# Side-chain replacements in a nanobody against SdhE

The starting design is a 118-residue nanobody that sits across a largely helical face of SdhE, an FAD assembly factor from Gammaproteobacteria, and reaches its C-terminal tail.

Target sequence: MINPLRKAKLMWHCRRGMLELDLILIRFAESYLDTMTEKQVDTFDELLGCTDPELFSWLMGHAKPVDKELLEIVEFIKLHDKPGQVGHLR

Starting nanobody: QGQLVESGGGLVQPGGSLRLSCADAGDTDNALITAWYRQAPGKERELVARIEKYGGPDYADFVKGRFTISRDNAKSTLYLQMNSLKPEDTAMYYCARRDLYDTDRLYWGQGTRVTVSA

Structure prediction before any mutation:
Amino acid sequence: MINPLRKAKLMWHCRRGMLELDLILIRFAESYLDTMTEKQVDTFDELLGCTDPELFSWLMGHAKPVDKELLEIVEFIKLHDKPGQVGHLR
Amino acid sequence: QGQLVESGGGLVQPGGSLRLSCADAGDTDNALITAWYRQAPGKERELVARIEKYGGPDYADFVKGRFTISRDNAKSTLYLQMNSLKPEDTAMYYCARRDLYDTDRLYWGQGTRVTVSA
């Protein structure tokens, strides 16, 4: 289970100042951080260290990270962000 | 790609148990979601259970408490342990996965038949 102080710091870093992007990141973090491994949390931490234009282009647009671990978490966040899509395997 | 091979189906009496296996010959690191579906004659295919890469397992309401989904990453195999089987569980059972590189499409196996009857 993630250290509460680390979780709080990560939640703070989800706030980029762009309402829709912030909500996407916060919803993911609230739903999944408590069940992620330390390595998976490190990958999310790395994602939050990327620039706002990168995050916007990946999560709101059609661009994809080159790094496979970043690609995995970005694609999962996008899939989860629409509850019907996560609840229905198509 | 999408080489999912189910096994372990068969004929079982009501109250019995079966363990289904799904061998995934593809790159299992690429699976964001893996799942079991079933289809009874004359019915639509329905979700039974799923595992998300970052979450725990999730089950359809009708199977909670009787079935357990699990995955052995070393063997690249997805399992469905089915206990307390009922005649209404009779169906073709399919393994499915959603892949990192094509999240709009679901990959299917060919299925394994489960028959629950006296």
């Amino acid at each position: 289970m993630i250290n509460p102080l680390r979780k709080a710091k990560l939640m703070w870093h989800c706030r980029r100042g762009m309402l829709e992007l912030d909500l996407i990141l916060i919803r993911f973090a609230e739903s999944y951080l408590d069940t992620m491994t330390e390595k998976q949390v490190d990958t999310f931490d790395e994602l939050l260290g990327c620039t706002d234009p990168e995050l916007f282009s990946w999560l709101m647009g059609h661009a994809k990270p080159v790094d496979k671990e970043l690609l995995e978490i970005v694609e999962f966040i996008k899939l989860h962000d629409k509850p019907g899509q996560v609840g229905h395997l198509r | 790609q999408g080489q999912l091979v189910e096994s372990g189906g068969g004929l079982v009496q009501p109250g019995g148990s079966l363990r289904l296996s799904c061998a995934d010959a593809g790159d299992t690191d690429n699976a964001l979601i893996t799942a079991w579906y079933r289809q009874a004659p004359g019915k639509e295919r329905e979700l039974v259970a799923r595992i998300e890469k970052y979450g725990g397992p999730d089950y359809a309401d009708f199977v909670k408490g009787r079935f357990t989904i699990s995955r052995d990453n070393a063997k690249s195999t997805l399992y469905l342990q089915m206990n307390s089987l009922k005649p209404e569980d009779t169906a073709m059972y399919y393994c499915a996965r959603r892949d990192l590189y094509d999240t709009d499409r679901l990959y299917w196996g060919q299925g394994t038949r489960v028959t629950v009857s006296a």

All structures and effects on binding described here are computed rather than measured. Numbering is sequential along each chain and follows no antibody scheme.

In CDR2, Tyr54 nestles among target Tyr32, Met36, Gln40, Ile73 and Phe76, while Glu52 hydrogen-bonds to that same Tyr32. CDR1 makes polar contacts with target Lys68 and lays Leu32 against target Glu75 and Phe76. CDR3 meets both the helix bearing target Leu71 and the tail around target Leu89.

## Round 1: Ala35→Ser

With Ala35→Ser, predicted binding stays about where it was. This CDR1 alanine only grazes target Leu89, and serine finds no lasting partner, so the added hydroxyl seems to offer little. The starting design remains the incumbent.

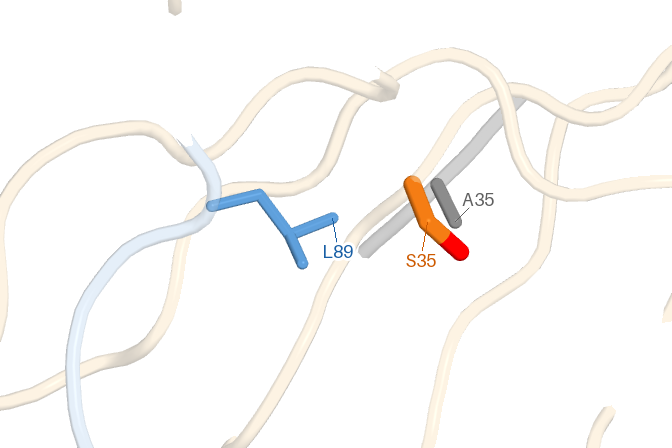
Ala35→Ser beside target Leu89, with the old side chain gray, the new one orange and the target blue. Throughout, dashed lines are the polar contacts of just the one model drawn; the text counts only contacts that most of the models share.

## Round 2: Lys53→Ile

Lys53→Ile improves predicted affinity over the incumbent. Either CDR2 side chain rests on target Phe76, but residue 53 now also makes a backbone hydrogen bond to target Gln40. Neighbouring Tyr54 gains contact with target Phe28 and a hydrogen bond to the backbone of target Ile73. A branched hydrocarbon probably suits the aromatic surface better than a flexible, charged lysine and helps settle the loop. Ile53 is carried forward.

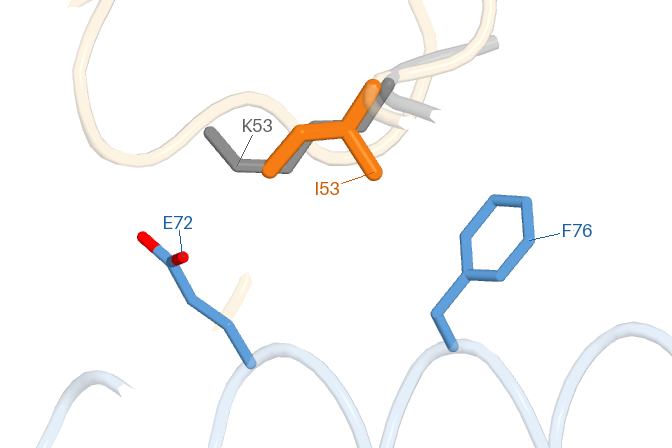
Lys53→Ile with target Glu72 and Phe76.

## Round 3: Glu52→Phe

The Glu52→Phe variant has far lower computed affinity than the incumbent. The CDR2 glutamate hydrogen-bonds to target Tyr32 and leans on Phe76; with phenylalanine, the nanobody cannot be placed reliably. The ring cannot accept that bond and may also be too bulky.

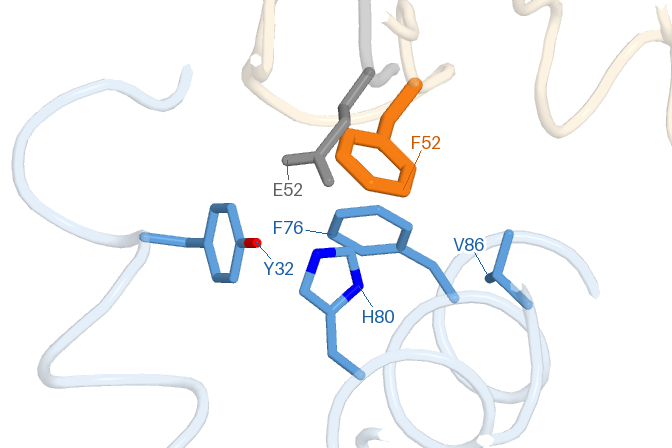
Glu52→Phe with target Tyr32, Phe76, His80 and Val86.

## Round 4: Gly55→Asp

All told, the Gly55→Asp variant is predicted to bind more weakly. The CDR2 glycine lies just within reach of target Tyr32 and Thr35. Aspartate presses against that tyrosine, which loses its bond to binder Glu52, while binder Tyr54 gives up target Phe28 and its backbone bond to Thr35. A side chain here appears to unsettle its neighbours.

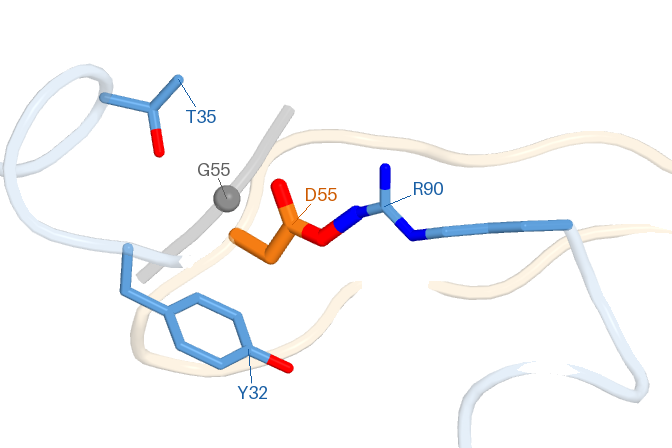
Gly55→Asp with target Tyr32, Thr35 and Arg90.

## Round 5: Gly55→Phe

The model says Gly55→Phe greatly weakens the interface. Unlike glycine, the ring lies against target Tyr32 and Phe76, but binder Glu52 loses its hold on both, and Tyr54 again leaves target Phe28. Since charged and aromatic replacements both fare poorly, glycine's small size or backbone freedom probably matters.

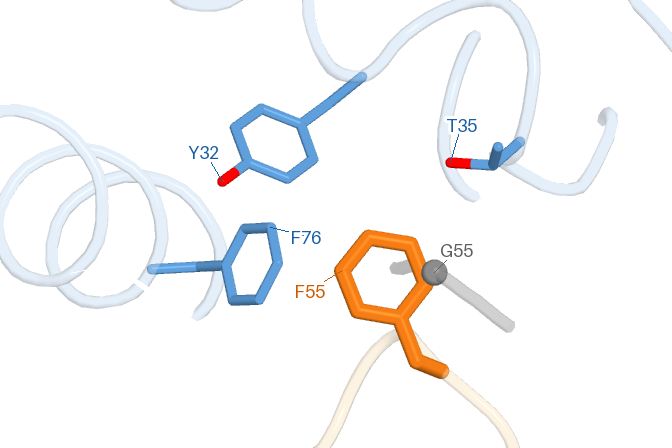
Gly55→Phe with target Tyr32, Thr35 and Phe76.

## Round 6: Asn30→Trp

After Asn30→Trp, the modelled interface is less stable. The CDR1 asparagine hydrogen-bonds to target Lys68, which tryptophan merely brushes. The likely cost is a polar contact surrendered with no packing in return.

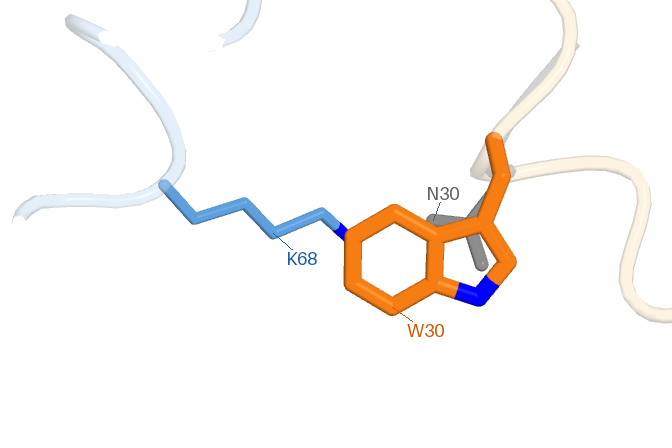
Asn30→Trp with target Lys68.

## Round 7: Glu52→Val

When it comes to Glu52→Val, predicted binding gets worse. Valine keeps the contact with target Phe76 but cannot hydrogen-bond to Tyr32. The nanobody shifts: its Ile53 and Tyr54 meet target Glu72 and lose their respective backbone bonds to target Gln40 and Thr35. This suggests that the glutamate helps hold CDR2 in register.

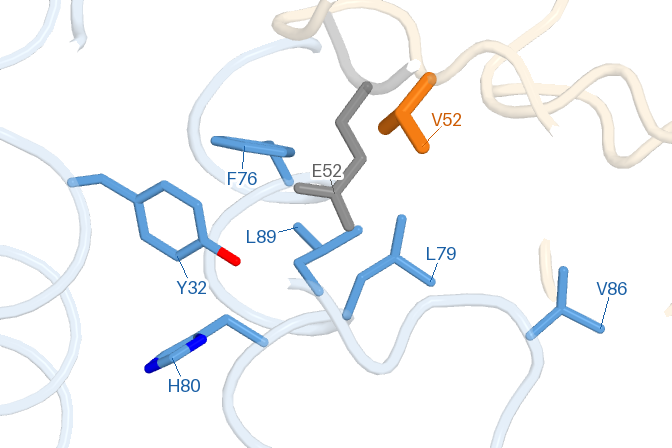
Glu52→Val with target Tyr32, Phe76, Leu79 and nearby residues.

## Round 8: Tyr54→Leu

Tyr54→Leu leaves predicted affinity greatly diminished. Leucine still touches target Ile73 and Phe76 and makes a backbone bond to Gln40, but it lacks the tyrosine's reach to target Phe28 and Met36 and its bonds to Thr35 and Ile73. Binder Glu52 and Ile53 lose their hydrogen bonds too. Hydrophobic character alone seems insufficient in this pocket.

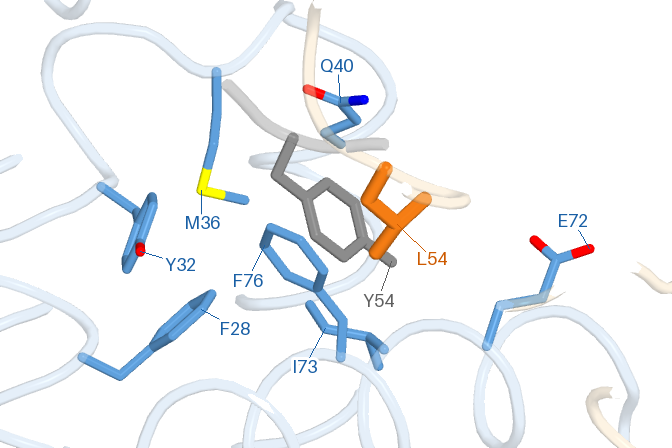
Tyr54→Leu among target residues including Phe28, Met36, Ile73 and Phe76.

## Round 9: Leu100→Val

The Leu100→Val variant has higher computed affinity than the incumbent. The shorter CDR3 side chain releases target Lys68 but keeps Leu71, Glu72 and Glu75. Binder Leu32 gains packing against target Glu72 and Phe76, and binder Ile53 also reaches that glutamate, so less bulk may let the other loops sit closer to the helix. Val100 joins Ile53 in the incumbent.

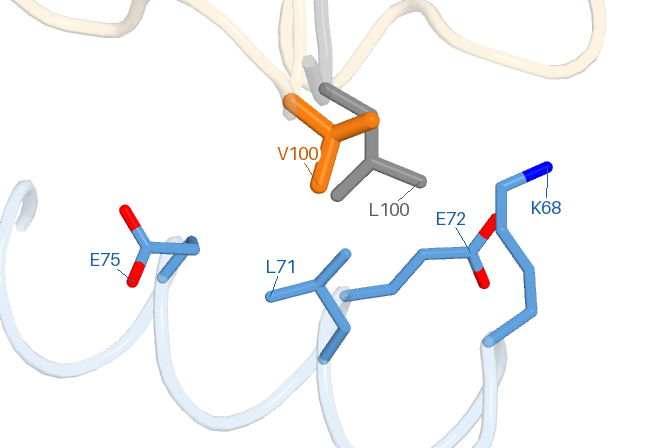
Leu100→Val with target Lys68, Leu71, Glu72 and Glu75.

## Round 10: Tyr54→Phe

Overall, the Tyr54→Phe variant is expected to bind more weakly. The ring stays against target Met36, Gln40, Ile73 and Phe76 and picks up Glu72, but loses Phe28, Tyr32 and the hydrogen bonds to Thr35 and Ile73. In this background, the hydroxyl may help seat the ring.

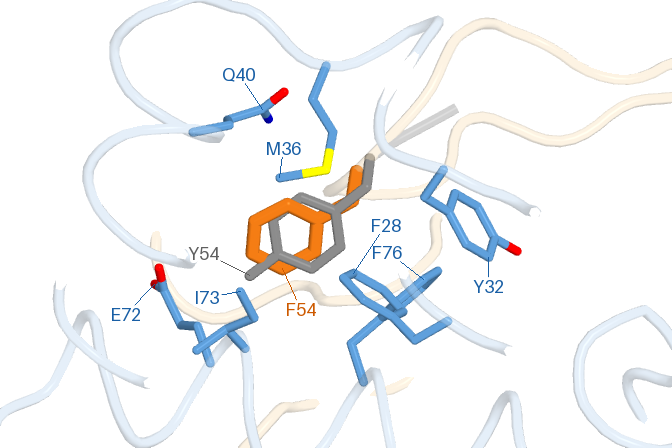
Tyr54→Phe among target residues including Phe28, Tyr32 and Ile73.

## Round 11: Glu52→Phe alongside Val100

According to the model, Glu52→Phe severely weakens this incumbent's interface as well. Glutamate's hydrogen bond to target Tyr32 and its packing on Tyr32 and Phe76 give way to a complex with no dependable arrangement. The CDR3 replacement evidently does not make the ring tolerable.

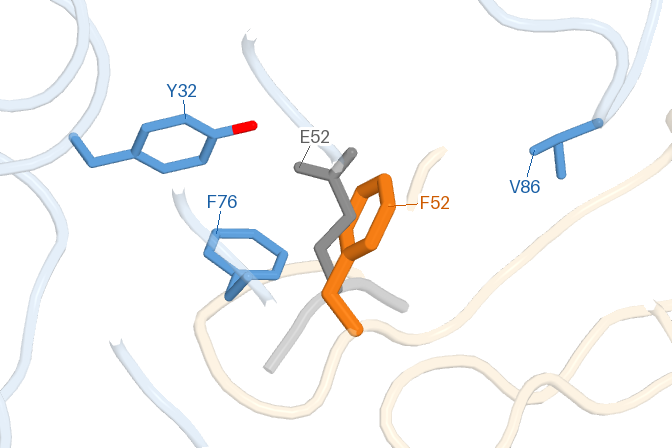
Glu52→Phe with target Tyr32, Phe76 and Val86.

## Round 12: Ile33→His

The interface after Ile33→His is predicted to be less stable. In the incumbent, this CDR1 isoleucine skims target Phe76, Leu79 and Val86; histidine skims only Leu79. Binder Thr103 gains target Glu75, but binder Leu32 loses target Phe76, and Glu52 parts from target Tyr32. A polar ring may fit this hydrophobic edge poorly enough to disturb nearby contacts.

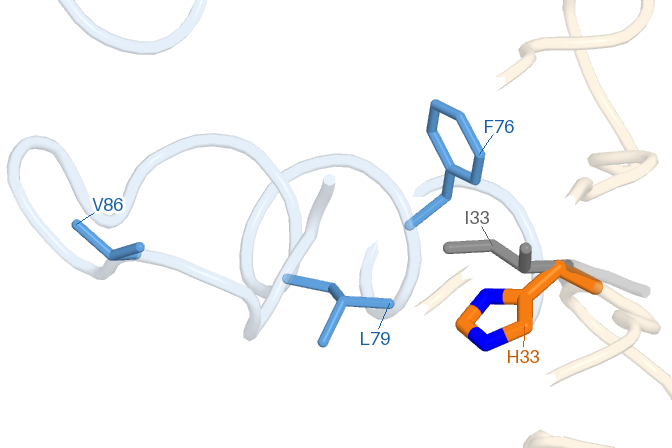
Ile33→His with target Phe76, Leu79 and Val86.

## Round 13: Tyr54→Leu alongside Val100

As for Tyr54→Leu, predicted binding again gets much worse. Tyrosine spans the target pocket from Phe28 to Phe76, whereas the leucine variant now has no trustworthy placement. That is consistent with a need for the aromatic ring.

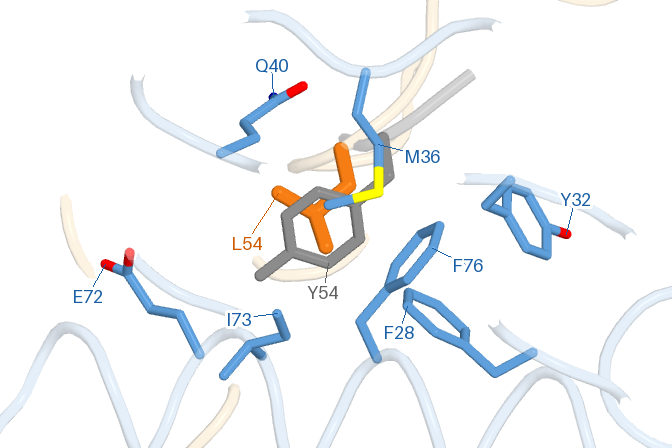
Tyr54→Leu among target residues including Phe28, Tyr32 and Phe76.

## Round 14: Arg98→Val

Arg98→Val improves computed affinity over the incumbent. By now the CDR3 arginine rests only on target Leu79, and valine makes just glancing contact with Leu79 and Val86, while binder Arg50 gains packing on target Leu89. These contacts hardly explain the gain, though shedding a long, charged side chain beside a hydrophobic patch may help. Val98 is kept with Ile53 and Val100.

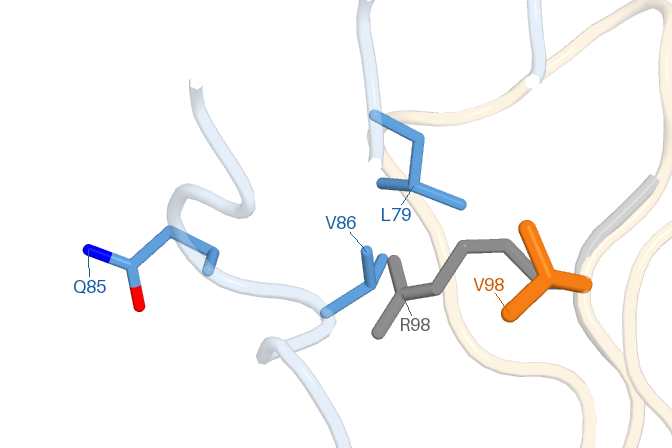
Arg98→Val with target Leu79, Gln85 and Val86.

## Round 15: Tyr54→Thr

For the Tyr54→Thr variant, predicted affinity is far lower. No convincing complex emerges to replace the one built around the tyrosine. Threonine has a hydroxyl, but is presumably too short to fill the pocket or reach the backbone of target Ile73.

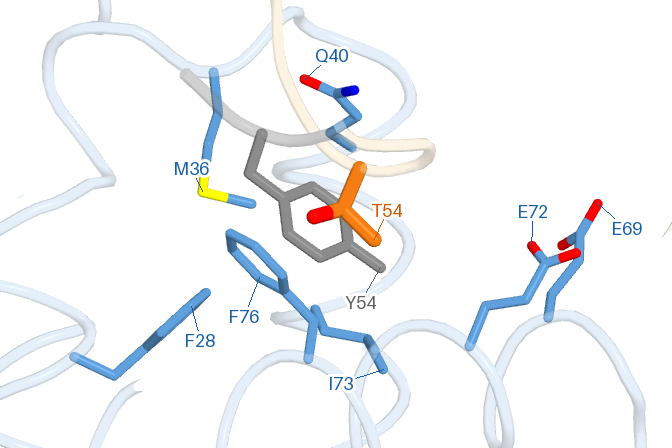
Tyr54→Thr among target residues including Phe28, Met36 and Ile73.

## Round 16: Arg50→Tyr

All told, the Arg50→Tyr variant binds much more weakly in the model. The CDR2 arginine lies against target Leu89, while tyrosine holds no consistent contact. Binder framework residue Tyr37 gains a hydrogen bond to that leucine's backbone, apparently without compensating. Lost packing on the tail may contribute, but does not clearly account for so large a drop.

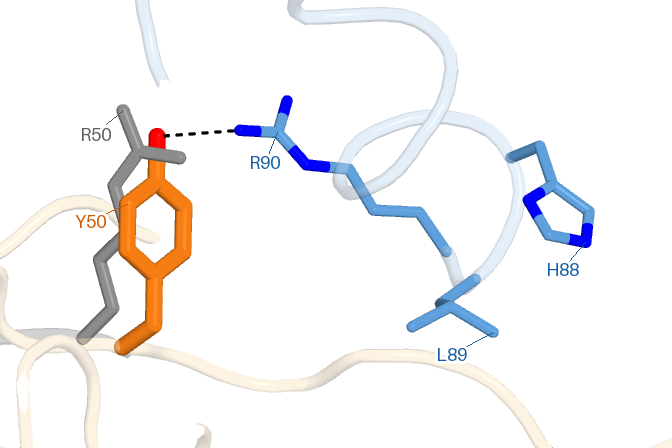
Arg50→Tyr with target His88, Leu89 and Arg90.

## Round 17: Tyr54→Phe alongside Val98

The model says Tyr54→Phe now leaves the interface about as strong as before. The bond to the backbone of target Ile73 goes, but unlike in round 10, phenylalanine retains target Phe28, Tyr32 and the backbone bond to Thr35. The hydroxyl seems dispensable when the ring stays seated. The incumbent keeps Tyr54.

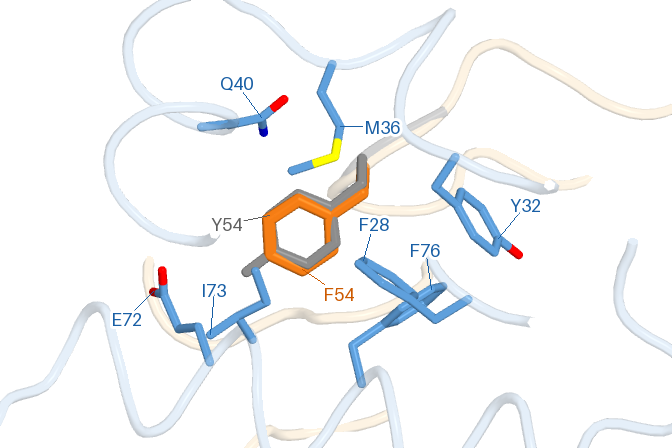
Tyr54→Phe among target residues including Phe28, Tyr32, Glu72 and Ile73.

## Lys53→Ile, Arg98→Val and Leu100→Val together

The best design of the series carries these three replacements. It ranks far above the start in predicted binding, and its interface is modelled with confidence.

Final nanobody: QGQLVESGGGLVQPGGSLRLSCADAGDTDNALITAWYRQAPGKERELVARIEIYGGPDYADFVKGRFTISRDNAKSTLYLQMNSLKPEDTAMYYCARVDVYDTDRLYWGQGTRVTVSA

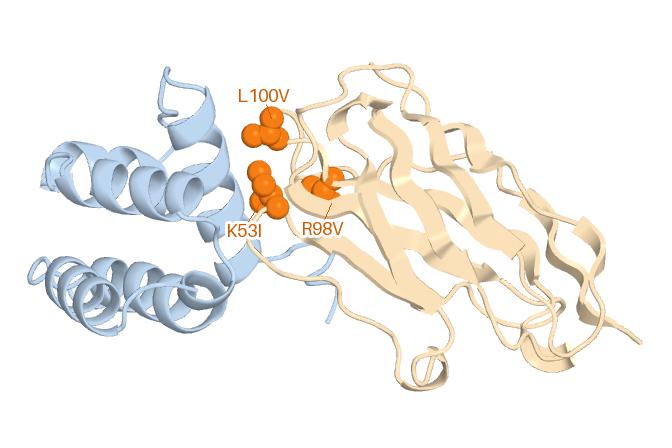
The final complex, with SdhE pale blue, the nanobody pale orange and its Ile53, Val98 and Val100 side chains as orange spheres.

## What SdhE wants from a binder

The predictions favor an interface centred on CDR2. Position 54 calls for an aromatic ring among target Phe28, Tyr32, Met36, Ile73 and Phe76, with tyrosine more dependable than phenylalanine. Around it, the preferred residues are Glu52 to hydrogen-bond to target Tyr32, a hydrophobic Ile53 over target Phe76, and glycine at 55.

Elsewhere they favor compact valines at 98 and 100 along the target helix, Asn30 as a polar partner for target Lys68, Ile33 near target Leu79, and Arg50 against target Leu89. They argue against leucine or threonine at 54, hydrophobic replacements at 52, added side chains at 55, and the rings tried at 30, 33 and 50. On this surface, a new contact seems worth little if it displaces those CDR2 already makes.